# Pairing strands with SoxZ

An exposed β-strand poses a double chemical problem: its backbone needs hydrogen-bond partners, and its side chains need neighbours of suitable shape and charge. Here an 84-residue minibinder lays two strands and a connecting loop against such a site on SoxZ, a thiosulfate oxidation carrier protein from Alphaproteobacteria.

Target sequence: MPNTRIRVPKTALKGDAVEIRAIIQHPMENGFRLNSQGTPIPVEIISEFVCTYDGGEVFRVTLEPGLSANPYFSFYLKATTSGPVDFWWKDQDGTITEASAHLEVV

Starting binder: HLKLKYLGKLTIIVTSPILSFRYKSSPNIYVDVEVLIEKLRKKGEKKAKIIQENENGIVTVTEIEQKSPNIIEARIYIYRIIKQ

The two are predicted to dock like this:
């Protein structure tokens, strides 16, 4: 079950700055930590995060292993057109987690 | 003087119409690049850099570069201060 949270305003005036927020609840395990049984906790790393606005990529992050849990990004975008704001996170084995919202520009 | 343990790196590509961004992660890493983006936009600089000490001995080095008129690349290097 994906544990993501995004925040996109429902509406904005054309030309306004709008704050977009995205977090994924994610351990970011690099494979070196051990569980209580002495077994390495499996690797689980988000390697990429992308946001598209009205079909165009506006924000892309590449993350190296070793970063802390629960990566959170916020950014301000200038409202230009009404359209979808889409998000995806990719882990190291290619698994995709997605989220989507709509921004109405007036 | 300081010895740093490298923890990791983020590479961020920002395309218009993005105006600024922030990164944070649990528990103690926070990076805000608004000042650097302001330097690129207001002062006409193509590159800017900042070094910040965060909580719990975390140091971030953030480099921002205007790659083209509508593309900014940011590189955030994250370290932990360790005693020598």
């Amino acid at each position: 079950m994906p544990n993501t949270r995004i925040r996109v305003p429902k509406t904005a005036l054309k030309g306004d700055a709008v704050e977009i927020r995205a977090i994924i609840q994610h351990p970011m395990e690099n494979g070196f930590r051990l569980n209580s049984q002495g077994t390495p906790i499996p690797v689980e790393i988000i390697s990429e995060f992308v946001c598209t606005y009205d079909g165009g990529e506006v924000f892309r992050v590449t993350l190296e292993p070793g970063l802390s849990a629960n990566p959170y990004f916020s950014f301000y975008l200038k409202a230009t057109t009404s359209g979808p704001v889409d998000f995806w996170w990719k882990d190291q084995d290619g698994t995709i987690t997605e989220a989507s919202a709509h921004l109405e520009v007036v | 003087h300081l010895k740093l343990k490298y923890l990791g790196k983020l590479t961020i590509i920002v395309t218009s119409p993005i105006l600024s961004f922030r990164y944070k992660s649990s528990p103690n890493i926070y990076v805000d690049v608004e000042v650097l983006i302001e330097k690129l936009r207001k002062k006409g600089e193509k590159k800017a850099k900042i070094i910040q000490e965060n909580e719990n001995g975390i140091v971030t080095v953030t480099e921002i570069e205007q790659k083209s008129p509508n593309i900014i690349e940011a590189r955030i290097y994250i370290y932990r201060i360790i005693k020598q």

All structures and outcomes here are computed predictions, untested by experiment. Mutations are always in the binder, and each mutant is compared with the parent, the best design so far.

## Y23->F + S26->M

Q: Y23 rests on target F73, and S26 pairs backbones with target A69. Does Y23->F + S26->M strengthen, weaken or preserve binding?

A: Preserves it, by this prediction, and the parent stays. F23 touches target F73 and P71, while M26 has no steady contact. The hydroxyl and the lost backbone bond both seem dispensable.

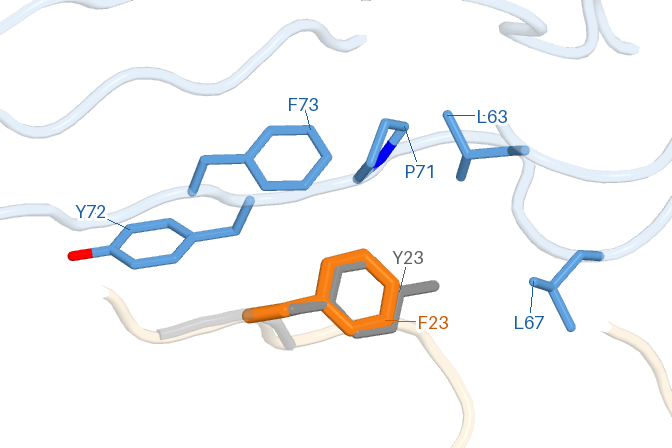
Y23->F near target P71 and F73, with the old side chain gray, the new one orange and target residues blue. Throughout, dashed lines are the polar contacts of just the one model drawn; only those that persist from model to model count as bonds in the text.

## K9->H + L10->A

Q: K9 bonds to target E64, and L10 nestles among target V61, L63, L67 and F73. Is the target bound less tightly after K9->H + L10->A?

A: Yes, less tightly, as modelled. H9 keeps the backbone pairing, but A10 only grazes the target. Alanine is probably too small for this hydrophobic patch, though H9 may contribute.

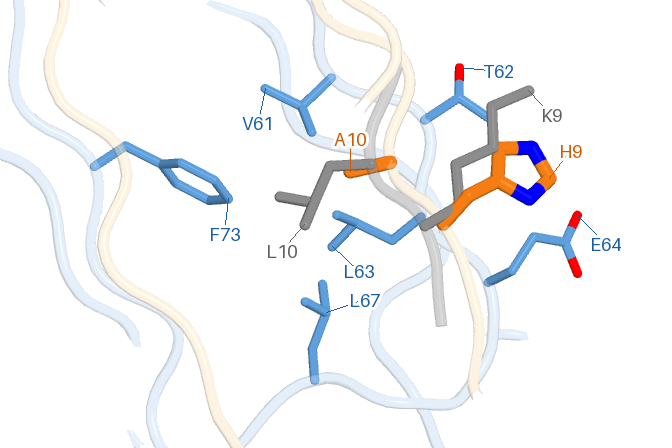
K9->H + L10->A beside target V61, L63, E64, L67 and F73.

## L19->R + F21->L + K24->R

Q: L19 touches target A17, Y76 and K78, F21 target F59 and F75, and K24 target Y72. Should I expect L19->R + F21->L + K24->R to change binding?

A: Expect it to stay intact. R19 keeps only target Y76, L21 keeps F59, and R24 behaves like lysine. Their nonpolar portions apparently supply enough packing.

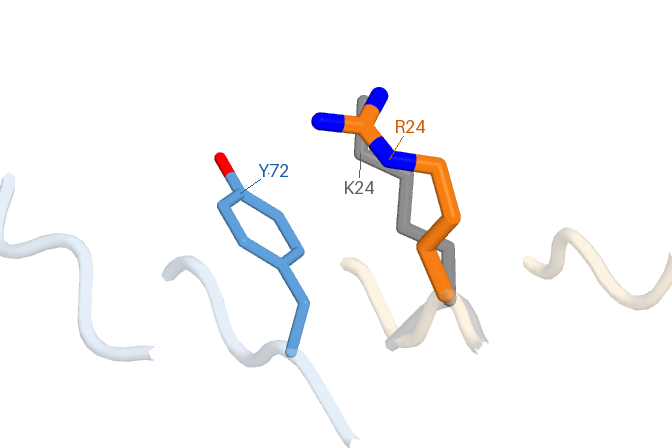
K24->R beside target Y72.

## L7->K + Y23->W

Q: L7 skims target P65, G66 and L67, and Y23 meets target F73. What verdict does L7->K + Y23->W get?

A: Neutral; predicted binding is flat. K7 stays peripheral and W23 still lies against target F73, suggesting room for a larger ring.

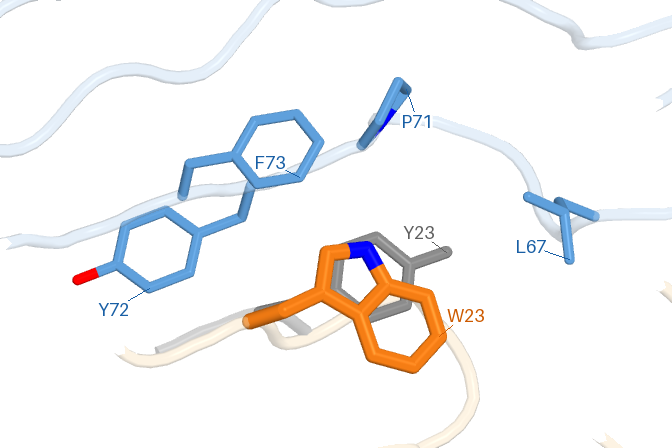
Y23->W near target P71, Y72 and F73.

## S20->D + F21->M

Q: S20 pairs backbones with target Y76, and F21 covers target F59 and F75. What is your estimate for S20->D + F21->M?

A: Binding weakens, by this estimate. Neither new residue holds a steady contact, and binder I18 and L19 lose contacts too. Aspartate is a poor strand former and may loosen this stretch, but the mutations are not separated.

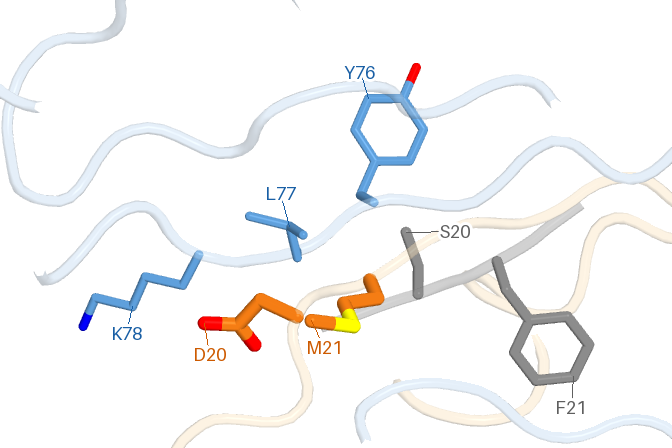
S20->D + F21->M near target Y76, L77 and K78, with the old binder laid onto the new pose.

## L7->K + R22->E

Q: L7 is peripheral, while R22 forms a salt bridge with target E19 and pairs with target S74. Does L7->K + R22->E loosen binding?

A: Yes, greatly, in the prediction, which finds no reliable pose. L7->K was tolerated earlier, so suspicion falls on E22, whose charge would repel target E19.

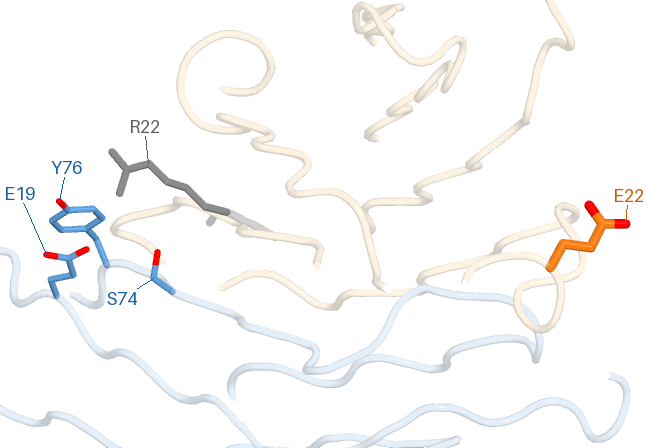
R22->E near target E19 and S74, with the mutant laid onto the parent's pose.

## L10->F + I13->Q + R22->M

Q: L10 fills the hydrophobic patch, I13 pairs with target R60, and R22 bridges to target E19. Should I expect L10->F + I13->Q + R22->M to leave binding intact?

A: Expect a change for the worse. Q13 and M22 keep their backbone bonds, but the salt bridge goes and F10 reaches only target L63 and L67. The rigid ring may fit poorly, though no mutation is isolated.

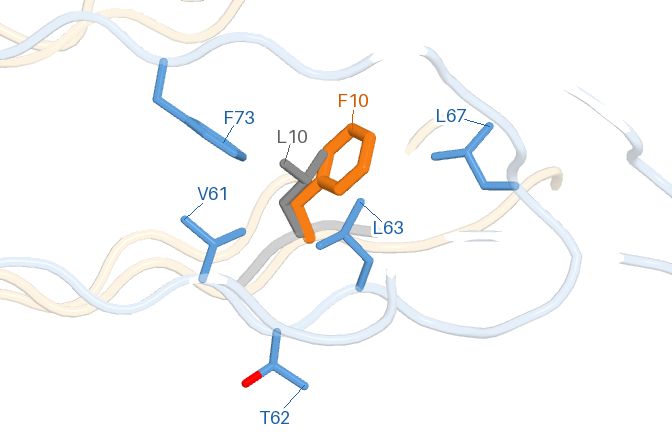
L10->F among target V61, L63, L67 and F73.

## L19->D + F21->L

Q: L19 lies against target A17, Y76 and K78, and F21 against target F59 and F75. What is the verdict on L19->D + F21->L?

A: Very unfavourable; predicted binding drops sharply. L21 retains target F59, but D19 makes no lasting contact. Since L21 was tolerated alongside R19, the short, charged, strand-disfavouring aspartate is the likelier cause.

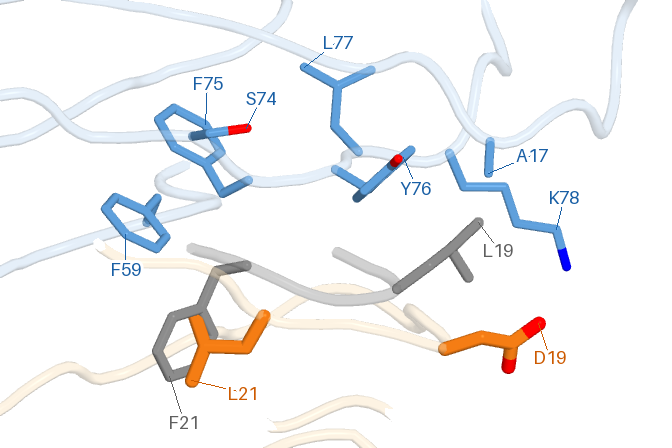
L19->D + F21->L near target A17, F59, F75, Y76 and K78.

## T15->N + L19->Y

Q: T15 pairs with and touches target V58, and L19 contacts target A17, Y76 and K78. Does T15->N + L19->Y strengthen, weaken or preserve binding?

A: Strengthens it, by this prediction, and this mutant becomes the parent. N15 keeps target V58, while Y19 has no steady contact. Binder I18 shifts onto target A17 and K78, and binder S16 bonds to the backbone of target Y76. Loop rearrangement may explain the gain, but neither mutation can be credited alone.

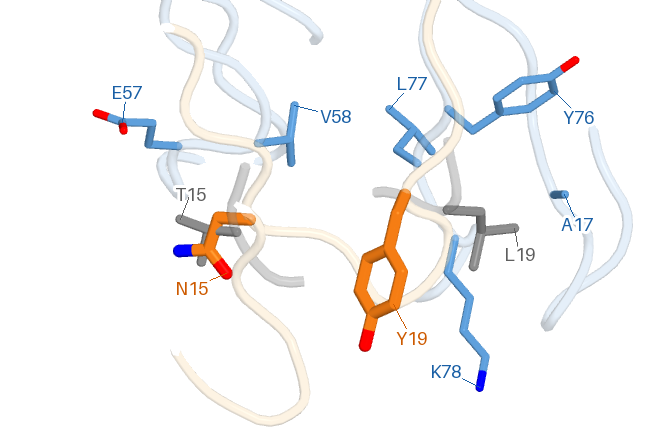
T15->N + L19->Y near target A17, V58, Y76 and K78.

## I18->A + R22->Q

Q: I18 now touches target A17, Y76 and K78, and R22 binds target E19 and S74. Is the target held less tightly after I18->A + R22->Q?

A: Yes, less tightly, as computed. A18 moves to target V58 and F75, and Q22 keeps only its backbone bond. Lost hydrophobic bulk in the loop is a plausible cause; the missing salt bridge is another.

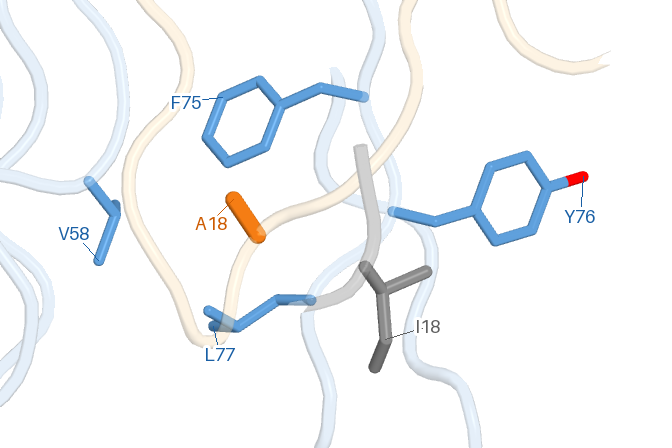
I18->A near target V58, F75 and Y76, with the old binder laid onto the new pose.

## I12->Y + K24->L

Q: I12 sits on target F59 and V61, and K24 on target Y72. Should I expect I12->Y + K24->L to change binding?

A: Expect it to become much worse. L24 preserves lysine's contacts, whereas Y12 loses target F59. Tyrosine is probably too bulky for a space that suits isoleucine.

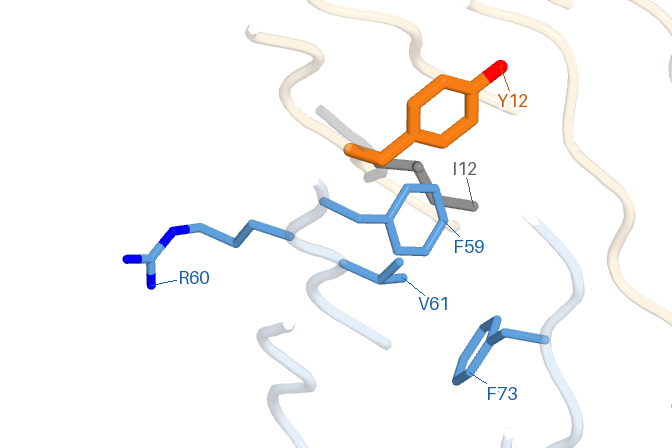
I12->Y beside target F59, V61 and F73.

## K9->R + I13->R + I29->K

Q: K9 pairs with target E64, I13 with target R60, and I29 brushes target S68. How do you judge K9->R + I13->R + I29->K?

A: Unfavourable; modelled binding goes down, even though R9 gains a salt bridge to target E64. R13 keeps its pairing, but K29 has no steady contact, and binder S25 and S26 lose theirs. Placing R13 by target R60 may also cost something through like charges.

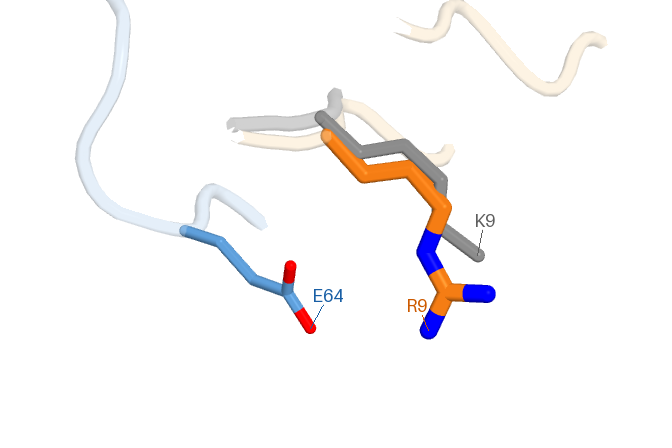
K9->R beside target E64.

## K9->E + L10->I + F21->S

Q: K9 adjoins target E64, while L10 and F21 cover hydrophobic target residues. What do you estimate for K9->E + L10->I + F21->S?

A: Binding weakens greatly, by this estimate. E9 brings like charge close to target E64, I10 loses target V61 and F73, and S21 makes no stable contact. Repulsion and lost packing could both contribute.

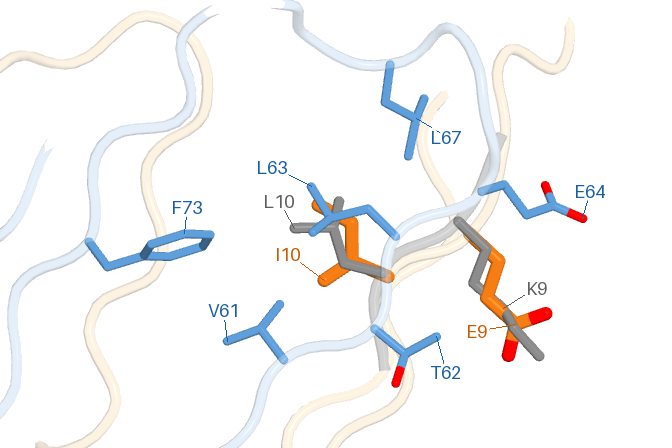
K9->E + L10->I near target V61, L63, E64, L67 and F73.

## G8->F + P17->Y

Q: G8 grazes target E64, P65 and L67, and P17 touches target K78. Is binding looser after G8->F + P17->Y?

A: Yes, far looser, as predicted. Yet F8 meets target G66 and L67, and Y17 gains target Y53, V58 and T80 plus a backbone bond to K78. Binder L10 loses some packing, but the contacts do not explain so large a drop.

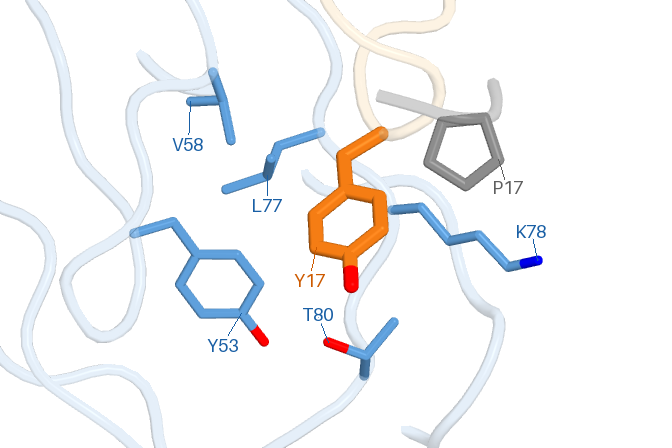
P17->Y near target Y53, V58, K78 and T80, with the old binder laid onto the new pose.

## R22->Q + Y23->I + S25->T

Q: R22 bridges to target E19, Y23 touches target F73, and S25 target S68. Should I expect R22->Q + Y23->I + S25->T to alter binding?

A: Expect it to remain intact. Q22 gives up the salt bridge, I23 touches target V61 and F73, and T25 bonds to the backbone of target L67. The bridge looks optional, which points toward I18->A in the earlier Q22 mutant.

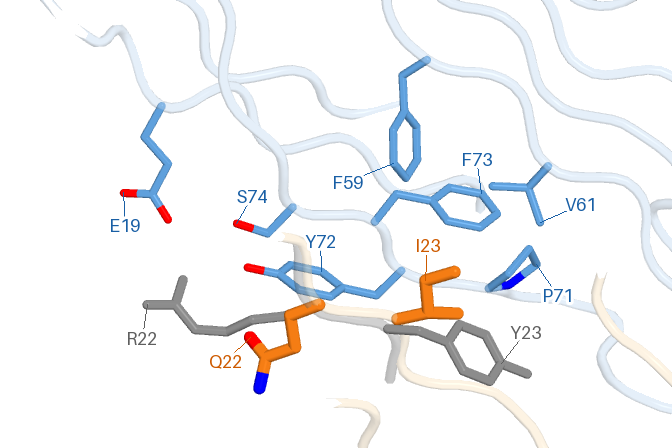
R22->Q + Y23->I near target E19, V61, F73 and S74.

## S16->E + P17->E + L36->D

Q: S16 bonds to the backbone of target Y76, P17 touches target K78, and L36 has no steady contact. What verdict does S16->E + P17->E + L36->D get?

A: Favourable; predicted binding goes up, making this the parent. E16 and D36 have no steady contacts, but E17 touches target V58 and pairs backbones with K78. Binder N15 gains a bond to the backbone of target E57, and binder I18 returns to target V58 and F75. The loop may sit better, although the Y17 mutant made similar contacts, so the cause remains uncertain.

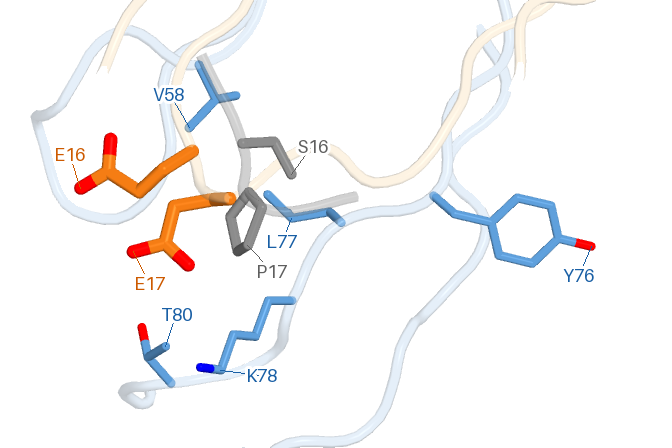
S16->E + P17->E near target V58, Y76 and K78.

## I13->L + R22->W + K24->R

Q: I13, R22 and K24 pair with target R60, S74 and Y72, respectively. Does I13->L + R22->W + K24->R strengthen, weaken or preserve binding?

A: Preserves it, by this estimate. All three backbone pairings survive, and L13 adds packing against target R60. These positions seem to work mainly through their backbones.

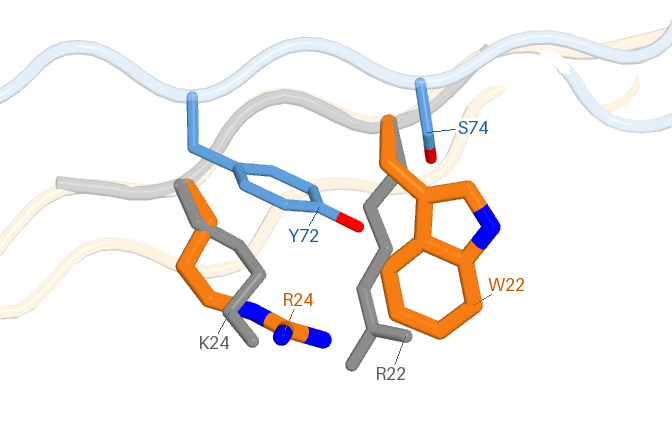
R22->W + K24->R beside target Y72 and S74.

## L7->T + S20->Y + K24->F

Q: L7 skims target P65 and G66, S20 pairs with target Y76, and K24 with target Y72. Is the target bound less tightly after L7->T + S20->Y + K24->F?

A: No, about equally tightly, as modelled. T7 stays peripheral, while Y20 and F24 keep their pairings and rest on the target tyrosines. Y20's extra packing may be offset by binder Y19 leaving target Y76.

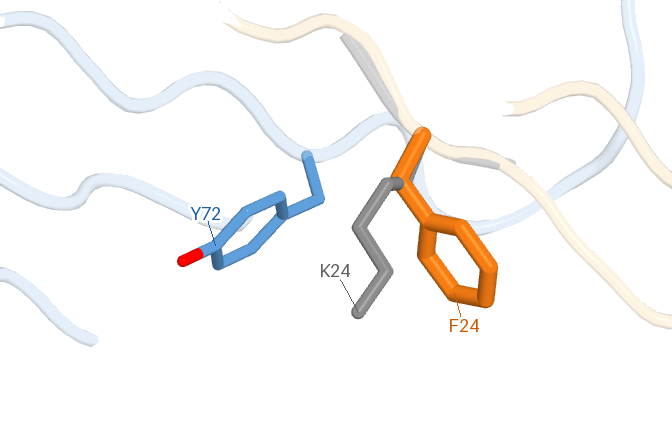
K24->F beside target Y72.

## What SoxZ wants from a binder

The best design carries T15->N + L19->Y and S16->E + P17->E + L36->D. It is predicted to bind far better than the start, with a confidently modelled interface in which Y19 now contacts target A17, Y76 and K78.

Final binder: HLKLKYLGKLTIIVNEEIYSFRYKSSPNIYVDVEVDIEKLRKKGEKKAKIIQENENGIVTVTEIEQKSPNIIEARIYIYRIIKQ

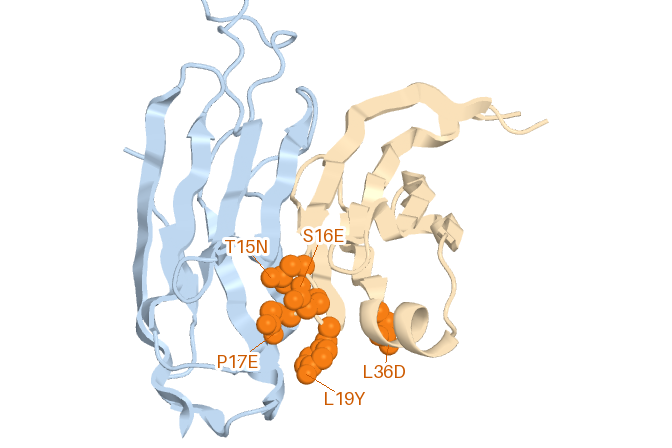
The final complex, with the target pale blue, the binder pale orange and side chains that differ from the start as orange spheres.

The predictions favor backbone pairing along two target stretches: binder positions 9, 11, 13 and 15 with target E64 to V58, and binder positions 17, 19, 20, 22 and 24 with target K78 to Y72.

For packing, they favor leucine at binder position 10, isoleucine at 12 and 18, phenylalanine or leucine at 21, and a sizeable hydrophobic residue at 23. The preferred loop region combines N15, E16, E17 and Y19, alongside D36, though their individual contributions are unknown. Positions 7 and 24 accept varied side chains.

The predictions argue against acidic residues at binder positions 9 and 22, near target glutamates, and against aspartate at 19 or 20. They also disfavor tiny side chains at 10, 18 or 21, aromatic rings at 10 or 12, and the F8 and Y17 combination. These warnings all come from combined mutations, so each remains an inference.